Substitutions in a minibinder against an archaeal VapC-family toxin

The target is a type II toxin-antitoxin system VapC family toxin from Archaea, possibly a single domain of it.

Target sequence: MALVGCLDTRFYFAHAQDEASWTRKVVNEASHRGSLIVSSTITIAELVSAMGTTAGLETTQLRVNSARLAGVNFIPLSEKIASKAGEMILKNSDLPLADAVIAATALDLTRGRVYTDDPHFQKITGIHVVWGRT
Starting binder, 65 residues: MKRALSVIEDFFEKNEKITAEDAKELAKENNVSLTKILYALDWLSGGNGRSDITVEEMIELIKED

Predicted structure:
Amino acid sequence: MALVGCLDTRFYFAHAQDEASWTRKVVNEASHRGSLIVSSTITIAELVSAMGTTAGLETTQLRVNSARLAGVNFIPLSEKIASKAGEMILKNSDLPLADAVIAATALDLTRGRVYTDDPHFQKITGIHVVWGRT
Amino acid sequence: MKRALSVIEDFFEKNEKITAEDAKELAKENNVSLTKILYALDWLSGGNGRSDITVEEMIELIKED
């Protein structure tokens, strides 16, 4: 079955820890014909900043290139997506900006489907959270 | 790309870990670039759990390829 979904930044960290079935599902299905798996470019910023000043850029580049080779599409932050992310924050003031951008990307491209274990996404109208635990 | 993923998946059916020498051999045997083999490994592992190859080593090997 073709998978359609937007990866939360949590995917890249959770998969490294081998903690969750939802990350293994993404890994196994992203390269299947007909699948549409996307990541926001905001995730690149989060990965670089989280991995530290010494190795953050190079390690992030490895992760991004690996994901891209596997079939993940990295989606730029467009004006349309930025505006929608802002609307989401107006409705849910404790929603982090990066989560709003990821959710808006999902609404635009993946029918609101988000692969995450982050409960912030459960509160967003039109978002369908996919995870291996609740 | 898909070929590199299959190569790594097949390797792990018979082996628990992979070394840099294993990766080089797989690239040669399967006519796939070492760079693609290392990207496939990074994607499948997400970290160091099944690899004797550190992230730093992967980065250096890719630069040299």
């Amino acid at each position: 079955m073709a998978l359609v979904g937007c990866l939360d930044t949590r995917f890249y960290f959770a998969h490294a820890q081998d903690e969750a079935s939802w990350t293994r599902k993404v890994v196994n299905e992203a390269s299947h014909r007909g699948s549409l798996i996307v990541s926001s470019t905001i995730t690149i910023a989060e990965l670089v900043s989280a991995m530290g000043t010494t190795a953050g850029l190079e390690t992030t580049q490895l992760r991004v290139n690996s994901a891209r080779l596997a079939g993940v599409n990295f989606i730029p932050l467009s004006e349309k997506i930025a505006s929608k992310a802002g609307e989401m924050i107006l409705k849910n003031s404790d929603l982090p900006l990066a989560d709003a951008v990821i959710a808006a990307t999902a609404l635009d491209l993946t029918r609101g489907r988000v692969y995450t274990d982050d409960p912030h996404f459960q509160k967003i109208t039109g978002i369908h959270v996919v995870w291996g635990r609740t | 790309m898909k070929r590199a993923l299959s190569v790594i998946e097949d390797f792990f059916e018979k082996n628990e870990k992979i070394t840099a020498e294993d990766a080089k051999e797989l690239a040669k045997e399967n006519n796939v670039s070492l760079t693609k083999i290392l990207y496939a490994l990074d994607w499948l592992s997400g970290g160091n759990g099944r690899s004797d190859i550190t992230v730093e080593e992967m980065i250096e090997l890719i630069k040299e390829d």

Every structure and every binding effect below is computed, the effects from how a model scores the interface, and nothing has been measured in the laboratory.

Trial 1. The first substitution is isoleucine 59 to arginine, on the binder's fourth helix. Ile59 rests against the target's Glu58, which also forms a salt bridge with the binder's Lys63. The Arg59 variant is predicted to show severely reduced binding to the target. In the model, Arg59 forms its own salt bridge with Glu58 and a hydrogen bond to the target's Thr59, but Lys63 loses its salt bridge. One charge pair seems to replace another, at the cost of a nonpolar side chain. The starting design remains the working design.

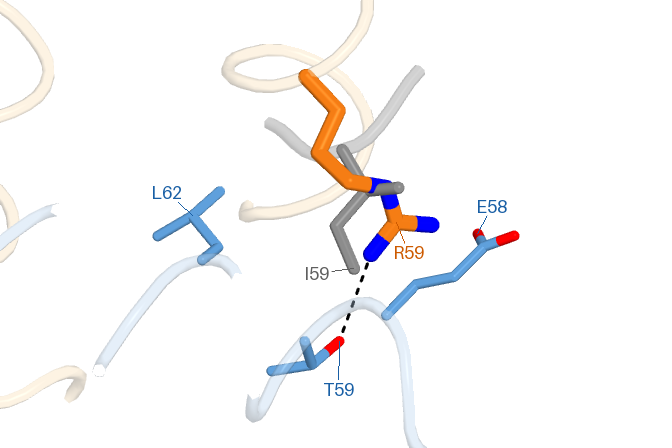
Close-up of isoleucine 59 to arginine, with the old side chain in gray, the new one in orange and the target's Glu58, Thr59 and Leu62 in blue. Only one of the repeated predictions is pictured each time, with dashes for its possible hydrogen bonds; some don't hold up in repeat predictions, and the text doesn't count them.

Trial 2. Next comes tryptophan 43 to serine, on the third helix. Trp43 lies against the target's Val27, Ser66, Ala67, Ala70 and Val72, and its backbone hydrogen-bonds to the target's His15. If this substitution goes ahead, the working design is expected to remain much the better binder of the target. With Ser43 the model no longer places the interface with any confidence, so there are no contacts to read. Serine is small and polar, and probably cannot fill the space a large aromatic ring occupies among these mostly nonpolar residues. Trp43 stays.

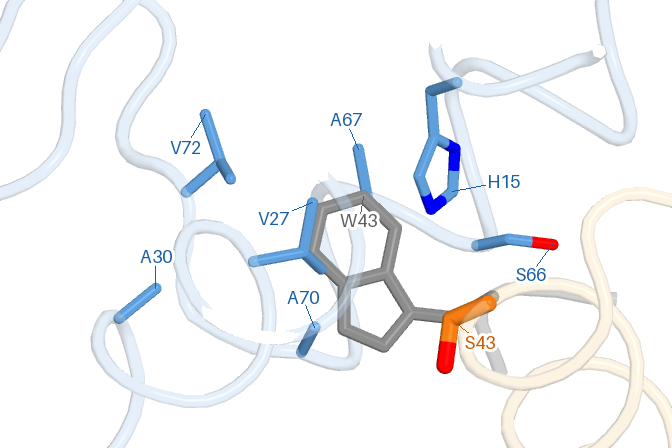
Close-up of tryptophan 43 to serine, with the target's His15, Val27, Ala30, Ser66, Ala67, Ala70 and Val72.

Trial 3. Lysine 36 to glutamate reverses a charge on the third helix. Lys36 has no steady contact with the target. The substitution is worth a look, because it is predicted to leave binding about where it was. Glu36 makes no steady contact either, which probably explains why even a reversed charge matters so little here. The working design keeps Lys36.

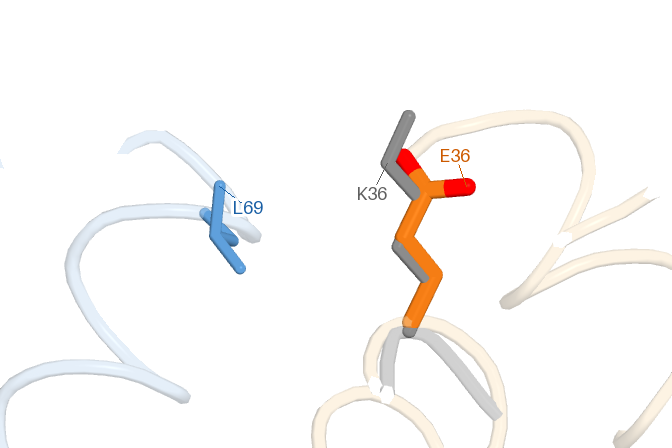
Close-up of lysine 36 to glutamate, with the target's Leu69.

Trial 4. Two substitutions arrive together: methionine 1 to phenylalanine, and glycine 46 to glutamate. Met1 sits against the target's Leu69, while Gly46, in the loop after the third helix, only grazes His15, Ala16 and Arg63 of the target. Versus the working design, the double variant is probably the weaker binder. Yet Phe1 reaches both Leu69 and Ala70, and Glu46 forms a salt bridge with the target's Arg24. The contacts do not explain the loss, and the pair cannot show which substitution is responsible. Neither is kept.

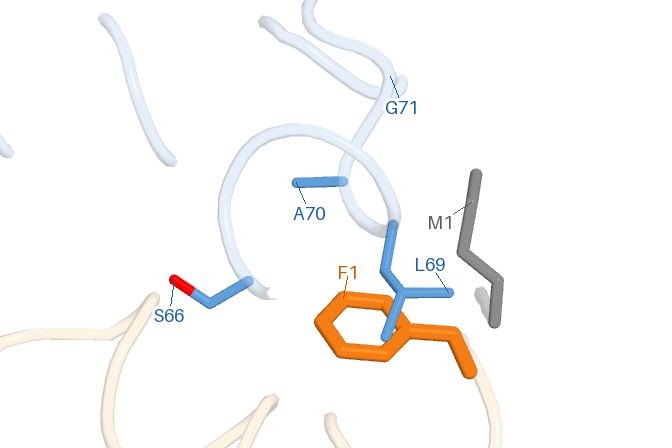
Close-up of methionine 1 to phenylalanine, with the target's Ser66, Leu69, Ala70 and Gly71.

Trial 5. Valine 55 to proline falls on the fourth helix, where Val55 touches the target's Thr59. Predicted affinity of the binder for the target following this substitution, with the working design as reference, is essentially maintained. Pro55 still meets Thr59, though the binder's Tyr39 loses a hydrogen bond to the target's Asn65. One small nonpolar side chain replaces another, which may be why little changes. The working design retains Val55.

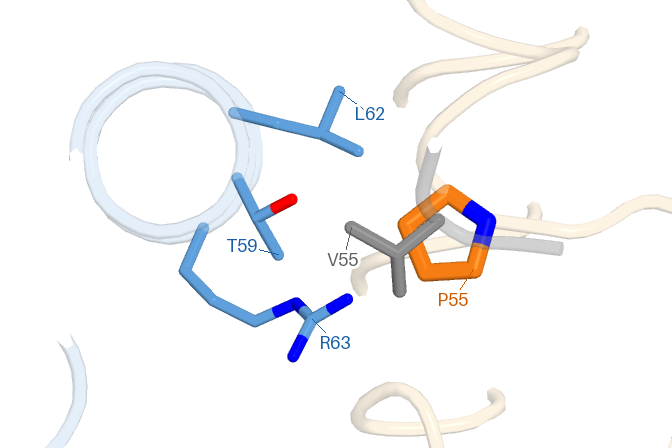
Close-up of valine 55 to proline, with the target's Thr59, Leu62 and Arg63.

Trial 6. Aspartate 42 to phenylalanine removes a charge from the third helix. Asp42 lies against the target's Leu62, Arg63 and Ser66, with a salt bridge to Arg63 and a hydrogen bond to Ser66. The Phe42 variant is predicted to show improved binding to the target. Phe42 covers the same three residues without either polar bond, and the binder's Trp43 gains contact with His15. A larger, nonpolar ring probably suits Leu62 better, by enough to offset the lost salt bridge. Phe42 joins the working design.

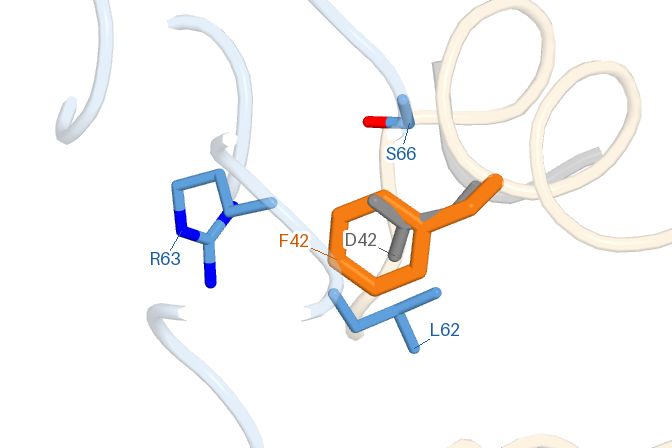
Close-up of aspartate 42 to phenylalanine, with the target's Leu62, Arg63 and Ser66.

Trial 7. Position 36 returns, this time as lysine 36 to leucine. Beside Phe42, Lys36 makes slight contact with the target's Leu69. If this substitution goes ahead, the working design will be roughly matched as a predicted binder of the target. Leu36 touches Leu69 just as lightly. Elsewhere in the binder, Gly47 gains a backbone hydrogen bond to the target's Arg63 and Asn48 gains contact with Ala16, with no clear benefit. This position probably lies too near the edge for its side chain to count for much. Lys36 stays.

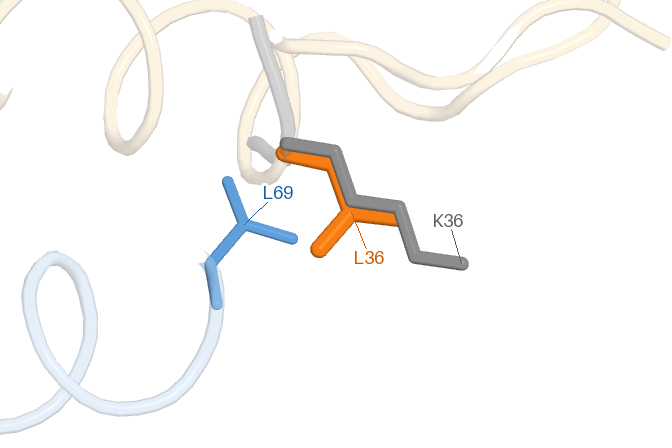
Close-up of lysine 36 to leucine, with the target's Leu69.

Trial 8. Glycine 46 to proline changes the loop after the third helix. Gly46 has only slight contacts with the target's His15, Ala16, Asp18, Arg24 and Arg63. The substitution is worth a look, because it is predicted to improve binding to the target. Pro46 settles firmly against His15, Ala16 and Asp18, while the binder's Leu5, Phe42 and Trp43 gain contacts with Leu69, His15 and Val26 respectively. Proline offers nonpolar surface that glycine lacks and is also more rigid, and either property may help. Pro46 is carried forward.

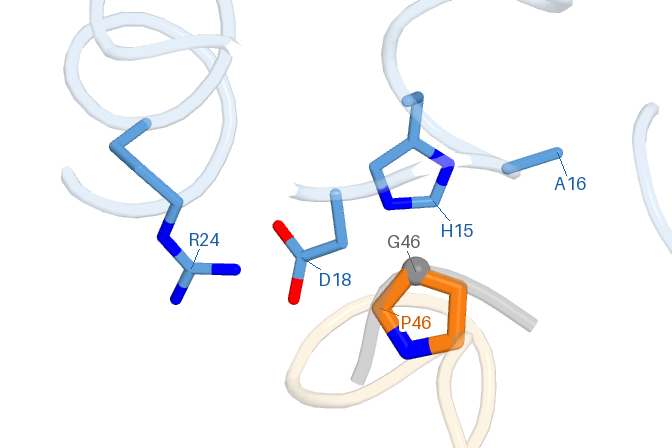
Close-up of glycine 46 to proline, with the target's His15, Ala16, Asp18 and Arg24.

Trial 9. Phenylalanine 42 to alanine trims the side chain introduced in trial 6. Phe42 now covers the target's His15, Leu62, Arg63 and Ser66. Versus the working design, the Ala42 variant is probably the weaker binder by a wide margin. The model finds no trustworthy placement for it, so its contacts cannot be read. Alanine is nonpolar too, which suggests that the size of the side chain matters here. Phe42 stays.

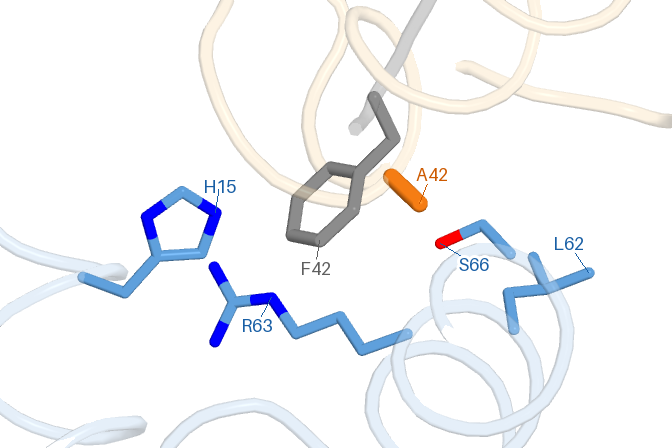
Close-up of phenylalanine 42 to alanine, with the target's His15, Leu62, Arg63 and Ser66.

Trial 10. Tyrosine 39 to leucine is paired with isoleucine 59 to valine. Tyr39 lies against the target's Leu62, Asn65, Ser66 and Leu69, with a hydrogen bond to Asn65 and another from its backbone to Ser66; Ile59 touches Glu58. Predicted affinity for the target following the two substitutions, with the working design as reference, is about the same. Leu39 keeps Asn65, Ser66 and Leu69 but gives up Leu62 and both hydrogen bonds, while Val59 still meets Glu58. Both replacements remain nonpolar, which may be enough. Neither is adopted.

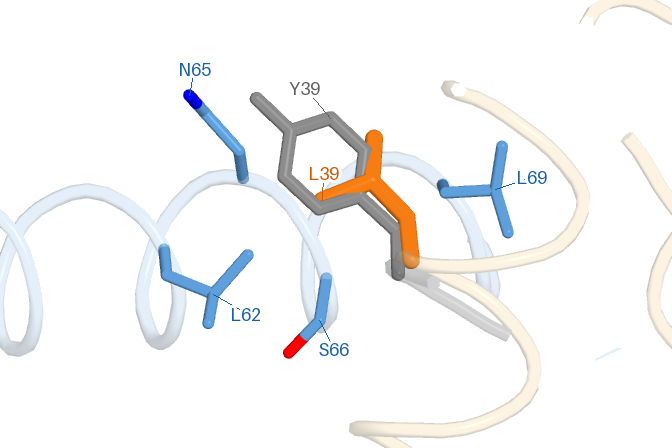
Close-up of tyrosine 39 to leucine, with the target's Leu62, Asn65, Ser66 and Leu69.

Trial 11. Glycine 47 to serine adds a small polar side chain beside Pro46. Gly47 has no steady contact with the target. The Ser47 variant is predicted to show nearly unchanged binding to the target. Ser47 does hydrogen-bond to the target's Asp18, but Phe42 loses contact with His15 and Trp43 with Val26. The gain and the losses may roughly cancel. Gly47 stays for now.

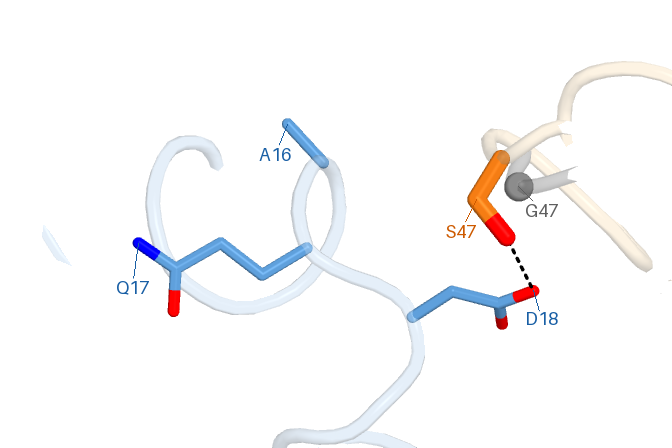
Close-up of glycine 47 to serine, with the target's Ala16, Gln17 and Asp18.

Trial 12. Alanine 40 to lysine and valine 55 to alanine are made together. Ala40 just brushes the target's Leu69, and Val55 just brushes Leu62. If both go ahead, the working design is expected to remain by far the better binder of the target. Lys40 lies against Leu69 and hydrogen-bonds to its backbone, but Leu5 loses Leu69 and Ala70, and Phe42 loses His15. A long, charged side chain may crowd out nonpolar neighbors, though the pair leaves the blame unassigned. Both are dropped.

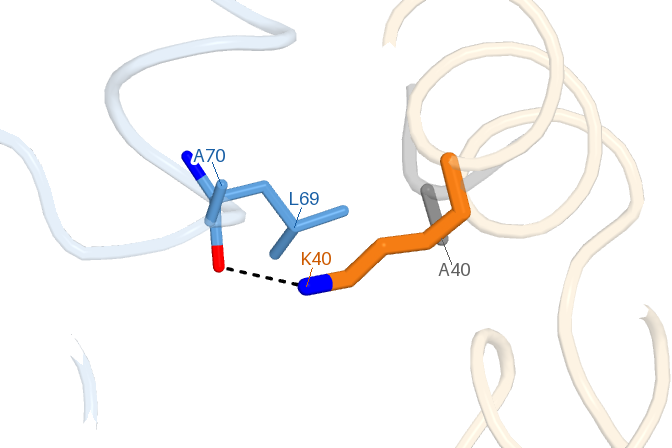
Close-up of alanine 40 to lysine, with the target's Leu69 and Ala70.

Trial 13. Methionine 1 to serine is combined with glycine 47 to serine. Met1 has a slight contact with the target's Leu69, and Gly47 has none that is steady. The pair is worth a look, because it is predicted to improve binding to the target. The contacts do not say why: Ser1 still only grazes Leu69, Ser47 merely brushes Ala16, and the contacts of Phe42 with His15 and Trp43 with Val26 disappear. Ser47 alone made little difference in trial 11, so Ser1 or the combination may matter. Both enter the working design.

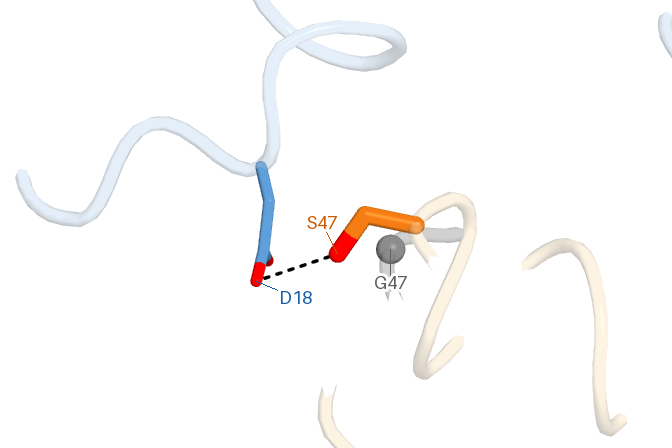
Close-up of glycine 47 to serine, with the target's Asp18.

Trial 14. Leucine 44 to phenylalanine enlarges a side chain on the third helix. Leu44 meets the target through a backbone hydrogen bond to Arg24. Versus the working design, the Phe44 variant is probably an equally good binder, or close to it. Phe44 only skims Arg24, without the hydrogen bond, and Trp43 loses contact with Val72. Why these losses cost so little is not evident from the contacts. Leu44 stays.

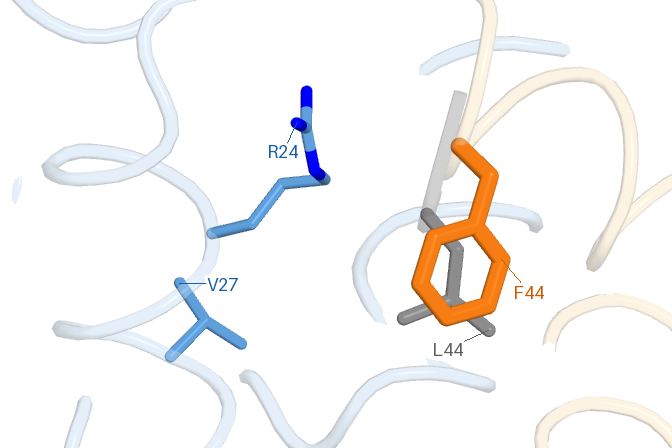
Close-up of leucine 44 to phenylalanine, with the target's Arg24 and Val27.

Trial 15. Leucine 5 to threonine, on the first helix, comes with isoleucine 59 to valine. Leu5 lies against the target's Leu69 and Ala70, and Ile59 against Glu58. Predicted affinity for the target following this pair, with the working design as reference, decreases. Thr5 has no steady contact with the target, whereas Val59 keeps Glu58. Threonine is smaller and more polar than leucine, so the loss at position 5 is the likelier cause, though the pair does not prove it. Neither is kept.

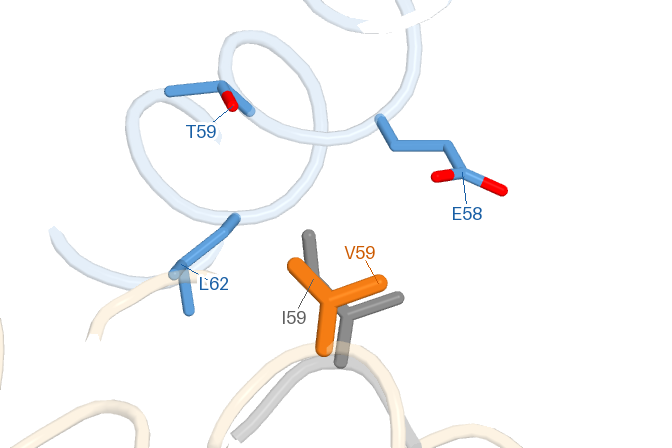
Close-up of isoleucine 59 to valine, with the target's Glu58, Thr59 and Leu62.

Trial 16. Tyrosine 39 to phenylalanine removes only a hydroxyl group. Tyr39 lies against the target's Leu62, Asn65, Ser66 and Leu69 and hydrogen-bonds to Asn65. The Phe39 variant is predicted to show much the same binding to the target. Phe39 covers the same four residues, and its backbone hydrogen-bonds to Ser66. The nonpolar contact probably matters more than the hydroxyl. Tyr39 stays.

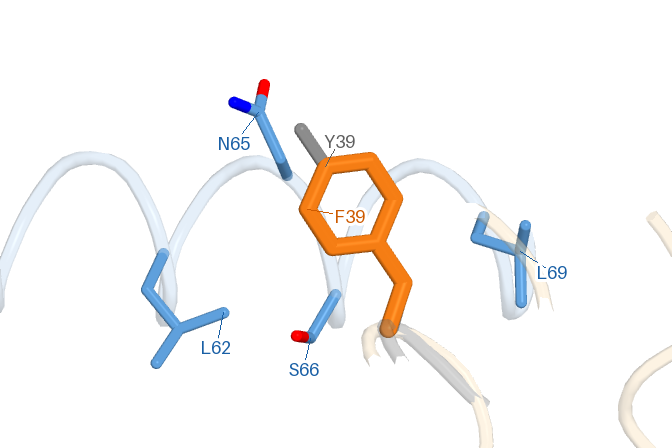
Close-up of tyrosine 39 to phenylalanine, with the target's Leu62, Asn65, Ser66 and Leu69.

The best design overall is therefore the one reached in trial 13, carrying Ser1, Phe42, Pro46 and Ser47. It is predicted to bind far better than the starting design.

Final binder: SKRALSVIEDFFEKNEKITAEDAKELAKENNVSLTKILYALFWLSPSNGRSDITVEEMIELIKED

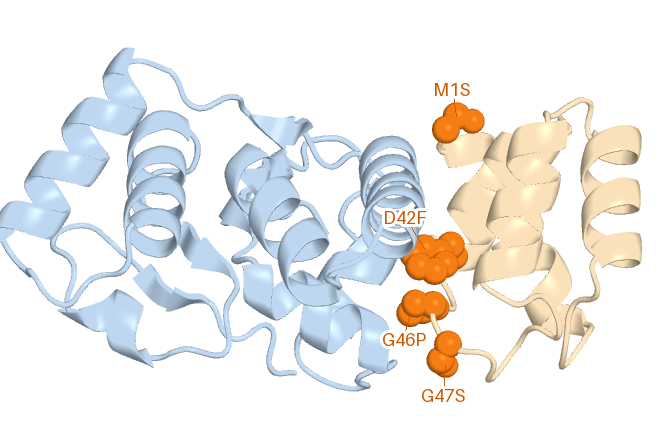
The whole final complex, with the target in pale blue, the binder in pale orange and the side chains that differ from the start as orange spheres.

What this target appears to want is a broad nonpolar face on the binder's third helix. The predictions favor large aromatic side chains at positions 42 and 43: Phe42 over the target's Leu62, Arg63 and Ser66, and Trp43 among His15, Val27, Ala67, Ala70 and Val72. Small replacements at either position are predicted to be very costly. Position 39 needs a sizeable nonpolar surface, but tyrosine, phenylalanine and perhaps leucine all appear to serve.

Around that core, the predictions favor proline over glycine at position 46, against His15 and Ala16. They favor a nonpolar side chain at position 59, where arginine does badly even with a salt bridge to Glu58. Leucine at position 5, against Leu69 and Ala70, looks worth keeping, and lysine at position 40 looks risky, but both lessons come from paired substitutions. So does the benefit of serines at positions 1 and 47. Position 36 tolerates very different side chains.

The wider caution is against buying a polar bond with nonpolar contact. Phe42 is predicted to do better without aspartate's salt bridge, and new polar bonds at positions 40, 46 and 59 all appear in variants predicted to be weaker.